# Minibinder design against flagellar export protein FliJ

The binder covered a long helical surface of FliJ from Phyllobacterium brassicacearum, running from a hydrophobic patch to a stretch rich in charged side chains. It had 93 residues and met the target with two helices. All structures and effects here came from computational prediction, and real binding may differ.

Target sequence: MTGNVRTAYRSMIRLQKLARTRHEMELSRLNAQFAVMEEENGTLFKMQDEQFEGNASFVPVHIIIRRLDANKILQTQLSAHIAGETRDLLKVSRMLDILNNRLSAFERASLRTEEAMEIDEHVGHLLAKHAI

Starting binder sequence: SLKKKIKKLKRKKRKAQKKGRKILRQINKILDRAYDRFESGDNSRRARRQLRRDEARVDALNAAYYKVEKLIQLLSRRIRKNSKRLALIAAAA

Backbone model:
Amino acid sequence: MTGNVRTAYRSMIRLQKLARTRHEMELSRLNAQFAVMEEENGTLFKMQDEQFEGNASFVPVHIIIRRLDANKILQTQLSAHIAGETRDLLKVSRMLDILNNRLSAFERASLRTEEAMEIDEHVGHLLAKHAI
Amino acid sequence: SLKKKIKKLKRKKRKAQKKGRKILRQINKILDRAYDRFESGDNSRRARRQLRRDEARVDALNAAYYKVEKLIQLLSRRIRKNSKRLALIAAAA
């Protein structure tokens, strides 16, 4: 009986850990994508500065501006996605805390029951012994 | 042509994204059903076996999702590279 409940909790915790791992991996990928776009924006700003100096860049300024605008839109979408994954990760982490606390409480209650049964067995042994 | 290559890559990317969404829906369905059974208080041997099967299934689906995400990342990089080449050719004209 006790082992059956423990096994069910362990399985449910394992399932939630698998969900947590997916959210963590997605966040890692999204943050890396954001960093790459920050680097691209830095390069585009450099190219824009070169055009201002009048030295030939072979990329027209309107193309640079268009790409910076497009990157801003994509980074906004990326930030929203990161926020959503972070919220979902926190929900799973809270669920894991609840499940672990329930399992710990169950294990403490089971230990108290086992100790009570050991006392009852000892008392019963003493009573049987004392009867003769 | 470069435009045609980019269109083909975008189509492959859309296909991979659809597959990824399907995998996520399957994972979420399994998680929701497993949680509902767990909260109902069913601790039978059958219920425990189903939870272990659900673990294996979700683990396999996570692995499949990871492969699809790697493909999407690869296709995105290829689309960006070819789009830059196309823009440079257009600017040189």

The patch included target A8, Y9, M12, L15, M95 and L99, and the charged stretch included target R22, E26 and R29. Each trial changed the template, meaning the best binder so far.

## Trial 1: E39R+Q73L

E39R+Q73L was predicted to impair binding severely, leaving no reliable docked arrangement. Binder E39, on helix 1, had formed a salt bridge with target R102, while Q73, on helix 2, only grazed target R29. Arginine facing arginine plausibly caused repulsion, although neither change was tested alone.

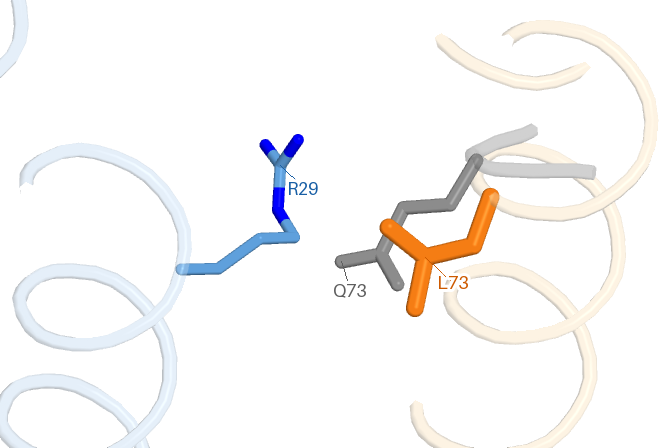
Q73L beside target R29, with the old side chain gray, the new one orange and target residues blue. Dashes in these pictures mark polar contacts in a single prediction; some don't hold up in repeat predictions, and the text doesn't count them.

## Trial 2: L24A

With L24A, computed binding went up, and this variant became the template. Leucine on helix 1 had rested against target R22, which alanine hardly reached, and binder Y65 gained a hydrogen bond to target E26. Removing a bulky hydrophobic group beside the arginine may have let the helices settle better.

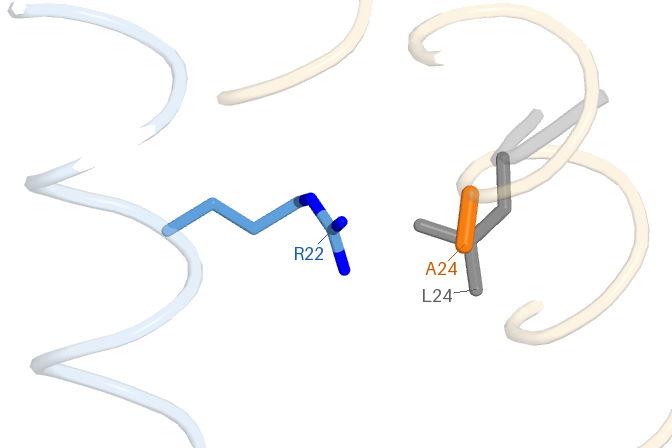
L24A beside target R22.

## Trial 3: A34I+F38Y

A34I+F38Y scored far below the template in silico, with no dependable binding mode. On helix 1, A34 had touched target M12, and F38 had nestled among target A8, Y9, M12 and L99. Either a branched side chain or an added hydroxyl could have disrupted this nonpolar patch.

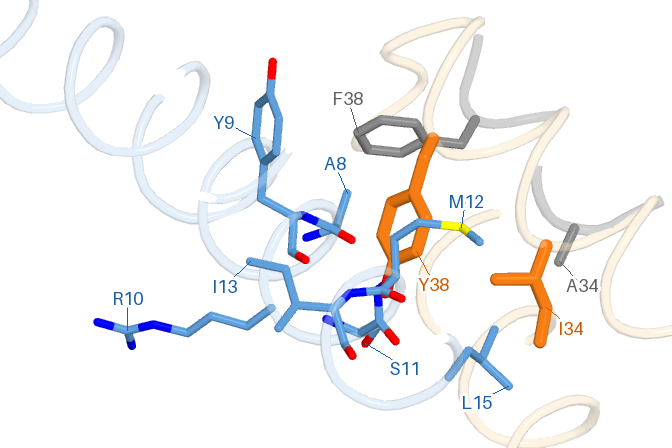
A34I+F38Y laid onto the earlier design's pose, with target A8, Y9, M12 and L15 among the residues drawn.

## Trial 4: E39Y+V58L

Predicted affinity fell sharply with E39Y+V58L, and the model could not place the binder with confidence. Tyrosine lacked the charge that had paired with target R102, and leucine enlarged a helix 2 side chain already touching target L15 and L18. The shared replacement of E39 in trials 1 and 4 suggested that its charge mattered, without isolating it.

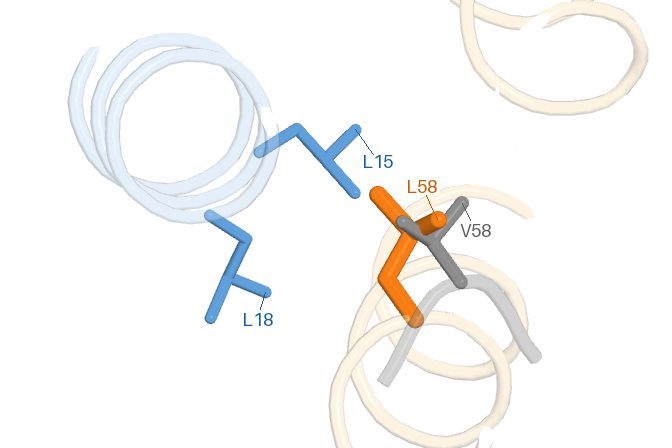
V58L beside target L15 and L18.

## Trial 5: S83T

S83T left computed binding essentially unchanged, and the template stayed. Both small hydroxyl side chains, late in helix 2, only brushed target R67.

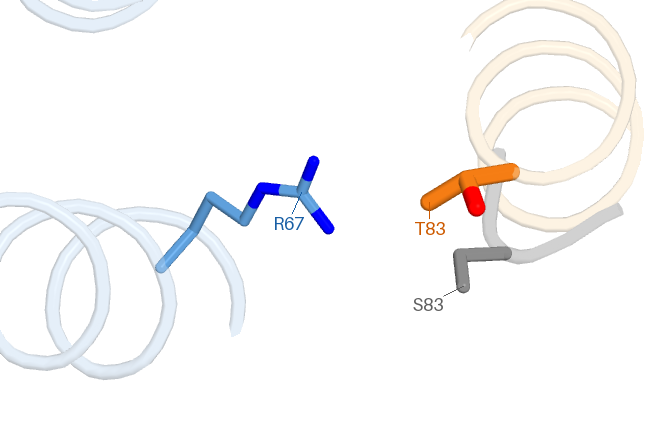
S83T beside target R67.

## Trial 6: G20R+Y65F

G20R+Y65F outperformed the template in silico and replaced it. G20, on helix 1, had made no lasting contact, whereas arginine lay near the like-charged target R29. F65, on helix 2, stayed against target R22 but lost the hydrogen bond to target E26.

These local effects did not explain the gain. Elsewhere, binder E55 and D59 formed salt bridges with target R14 and Y35 reached target L99, while some contacts with target L15 and L18 disappeared.

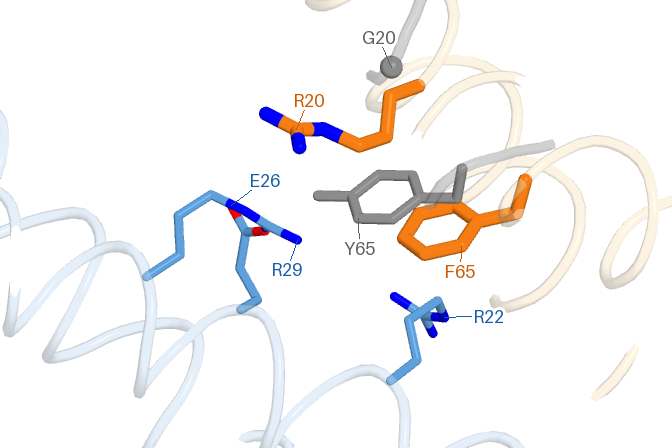
G20R+Y65F with target R22, E26 and R29.

## Trial 7: Y35Q+R48E

For Y35Q+R48E, computed binding went down. On helix 1, Q35 kept target M12 and M95 and hydrogen bonded to target Q16, but lost target L99. On helix 2, R48 had leaned on target N4, whereas E48 hydrogen bonded to it and touched target T7. The new polar bonds may not have compensated for the missing aromatic ring, though the changes were not separated.

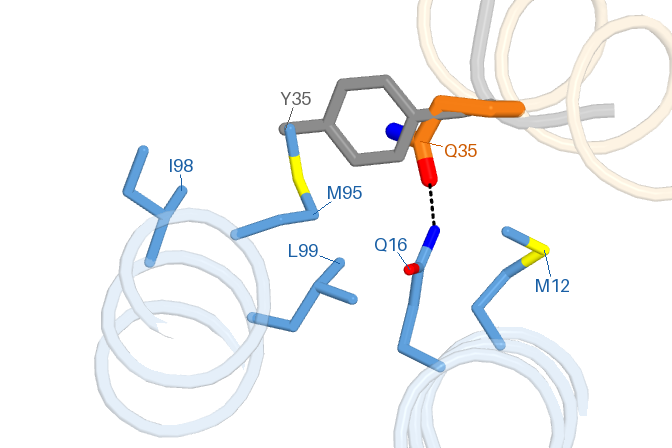
Y35Q with target M12, Q16, M95, I98 and L99.

## Trial 8: Y35W+E69L

Predicted affinity rose with Y35W+E69L, which became the template. W35 covered the same target M12, M95 and L99 with a larger ring. On helix 2, L69 traded a salt bridge with target R29 for packing against target M25 and E26. Binder R20 now paired with target E26, and V58 and N62 regained target L18.

Fuller hydrophobic coverage may have helped, as may removing an acid near target E26. Neither change could be credited alone.

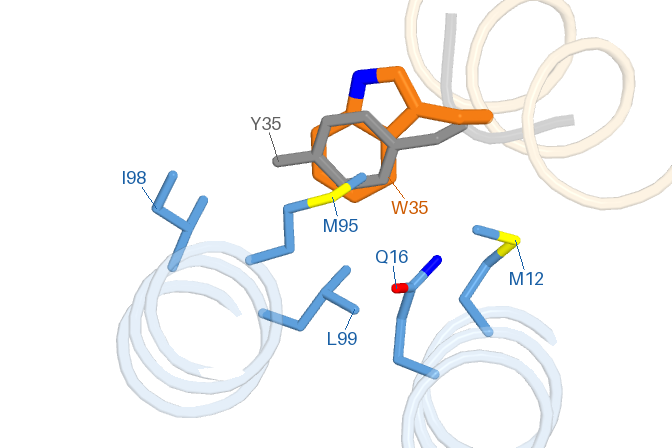
Y35W with target M12, Q16, M95, I98 and L99.

## Trial 9: A56K+R57A

A56K+R57A scored level with the template in silico and was not kept. Neither helix 2 position held a lasting target contact before or after.

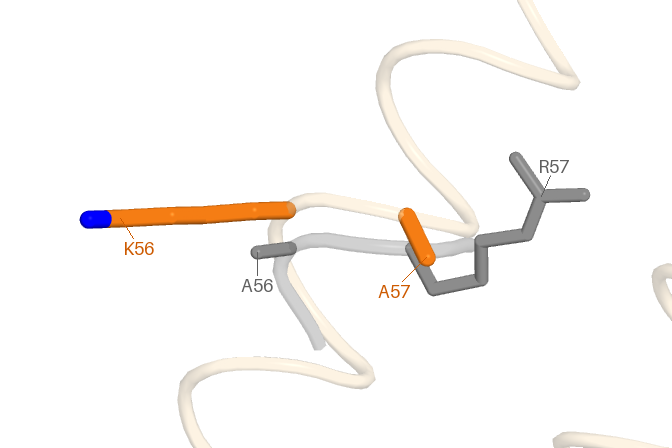
A56K+R57A, with no target residue near enough to draw.

## Trial 10: A34D

Predicted affinity held steady with A34D, so the template remained. Alanine had skimmed target M12 and L15, while aspartate rested on M12. Binder D32 gained a salt bridge to target K91, perhaps offset by contacts lost at target R14 and L18.

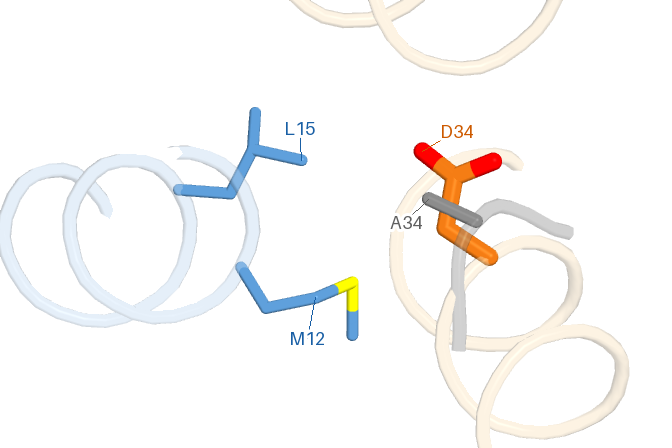
A34D beside target M12 and L15.

## Trial 11: A24D+N43M

A24D+N43M made no clear difference to computed binding and was set aside. D24 turned a faint contact with target R22 into a salt bridge. In the binder's loop, M43 grazed target N4, V5 and A8 as asparagine had, plus target Y9. Exposure to water may have limited the value of the new charge pair.

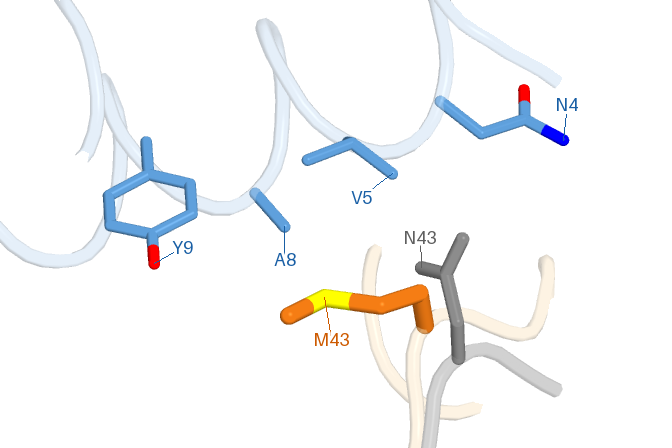
N43M near target N4, V5, A8 and Y9.

## Trial 12: N28D+A34M

The N28D+A34M variant underperformed in silico. On helix 1, D28 converted a hydrogen bond with target R22 into a salt bridge, but also sat near the like-charged target D88. M34 pressed more fully on target M12 and L15, while binder L51 lost target S11 and M12. Repulsion, crowding or both could have been responsible.

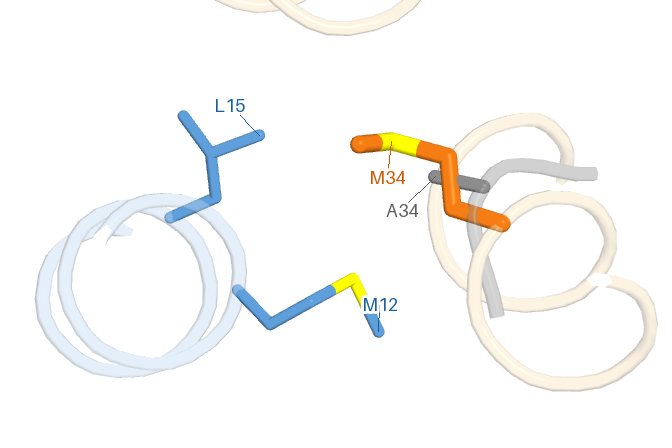
A34M beside target M12 and L15.

## Trial 13: R57E+F65Y

Computed binding stayed about the same with R57E+F65Y, which was not adopted. Position 57 still had no steady partner. Y65 kept its packing against target R22 and E26 and restored the hydrogen bond to E26, while binder R20 lost its salt bridge there. One polar contact may simply have replaced another.

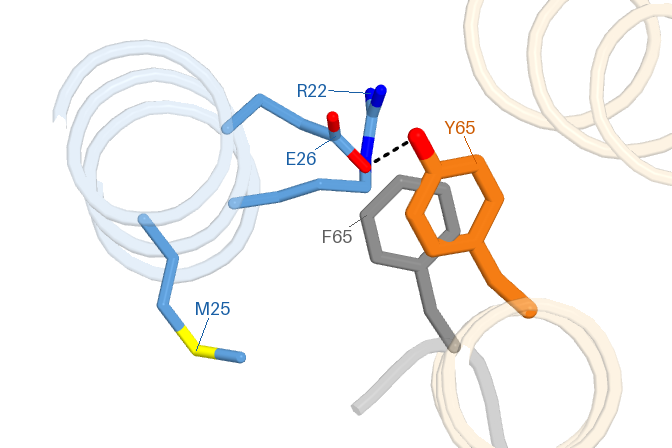
F65Y with target R22, M25 and E26.

## Trial 14: I27L+A34S

I27L+A34S matched the template in silico without replacing it. On helix 1, L27 lay against target R22 as isoleucine had, and S34 made closer contact with target M12. These modest changes seemed tolerated, although binder N28 lost its hydrogen bond to target R22.

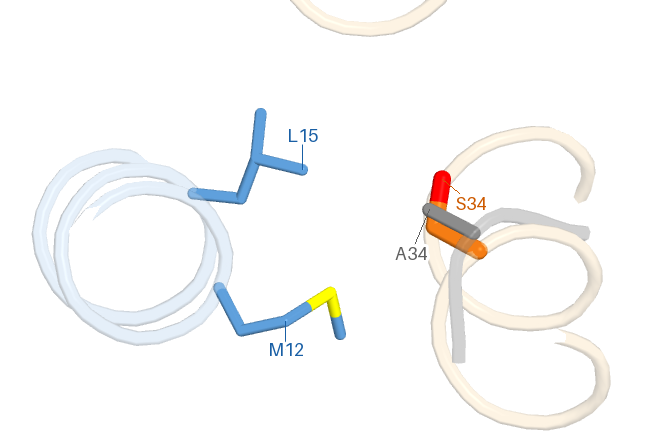
A34S beside target M12 and L15.

## Trial 15: I27Y

I27Y was predicted to impair binding. Tyrosine retained target R22 and added packing and backbone hydrogen bonds at target L18 and A19. However, binder L51 lost target M12 and I72 lost target R29. Since leucine had been tolerated here, the larger ring may have nudged the binder out of position.

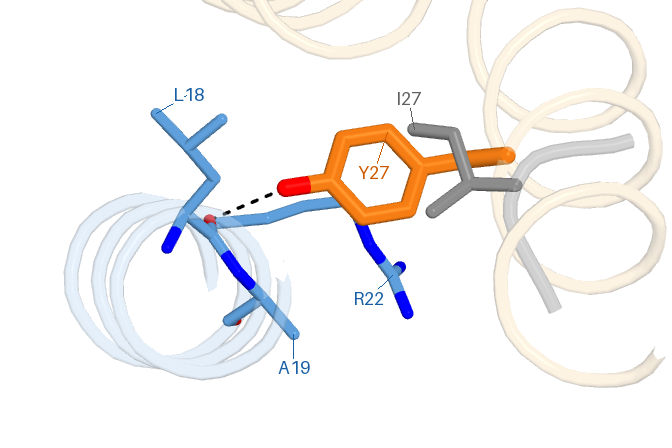
I27Y with target L18, A19 and R22.

## Trial 16: Y66Q

Y66Q had no appreciable effect on predicted affinity and was not retained. Both side chains lay against target M25 from helix 2, so this contact apparently did not need a ring.

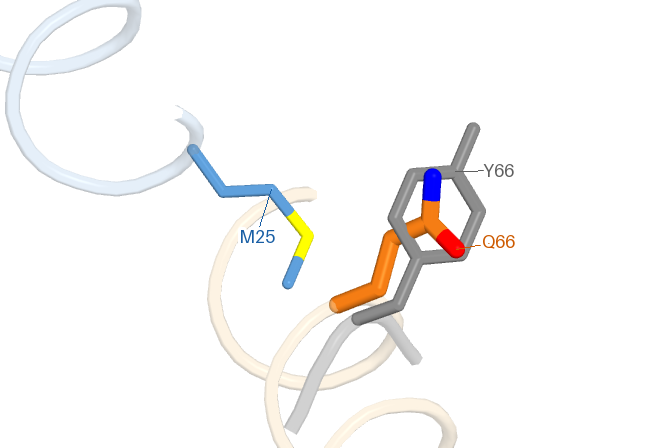
Y66Q beside target M25.

## The final design

The best design came from trial 8 and carried G20R+L24A+Y35W+Y65F+E69L. It scored far above the start in silico, with a confidently modelled interface.

Final binder sequence: SLKKKIKKLKRKKRKAQKKRRKIARQINKILDRAWDRFESGDNSRRARRQLRRDEARVDALNAAFYKVLKLIQLLSRRIRKNSKRLALIAAAA

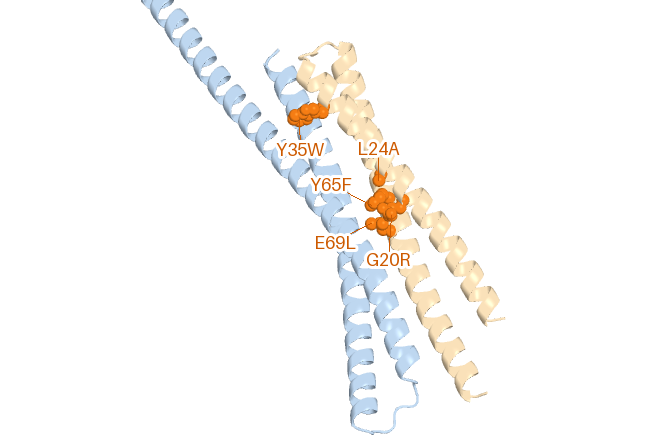
The final complex, with the target pale blue, the binder pale orange and side chains differing from the start as orange spheres.

## What the predictions favored

At the hydrophobic patch, the predictions favored aromatic binder residues W35 and F38 over target M12 and L99, supported by aliphatic L31, L51 and V58. Acidic binder E39 and E55 paired with target R102 and R14. Along the charged stretch, the preferred binder had a small residue at 24, a medium aliphatic one at 27, an aromatic at 65, leucine at 69 against target M25, and R20 beside target E26. Binder positions 56, 57, 66 and 83 tolerated the changes tried.

The predictions argued against tyrosine at binder position 27. More tentatively, because the changes came in pairs, they disfavored replacing E39 or F38, putting glutamine at 35, or placing large hydrophobic residues at 34. Extra salt bridges and hydrogen bonds did not reliably raise predicted affinity, particularly when packing was lost elsewhere.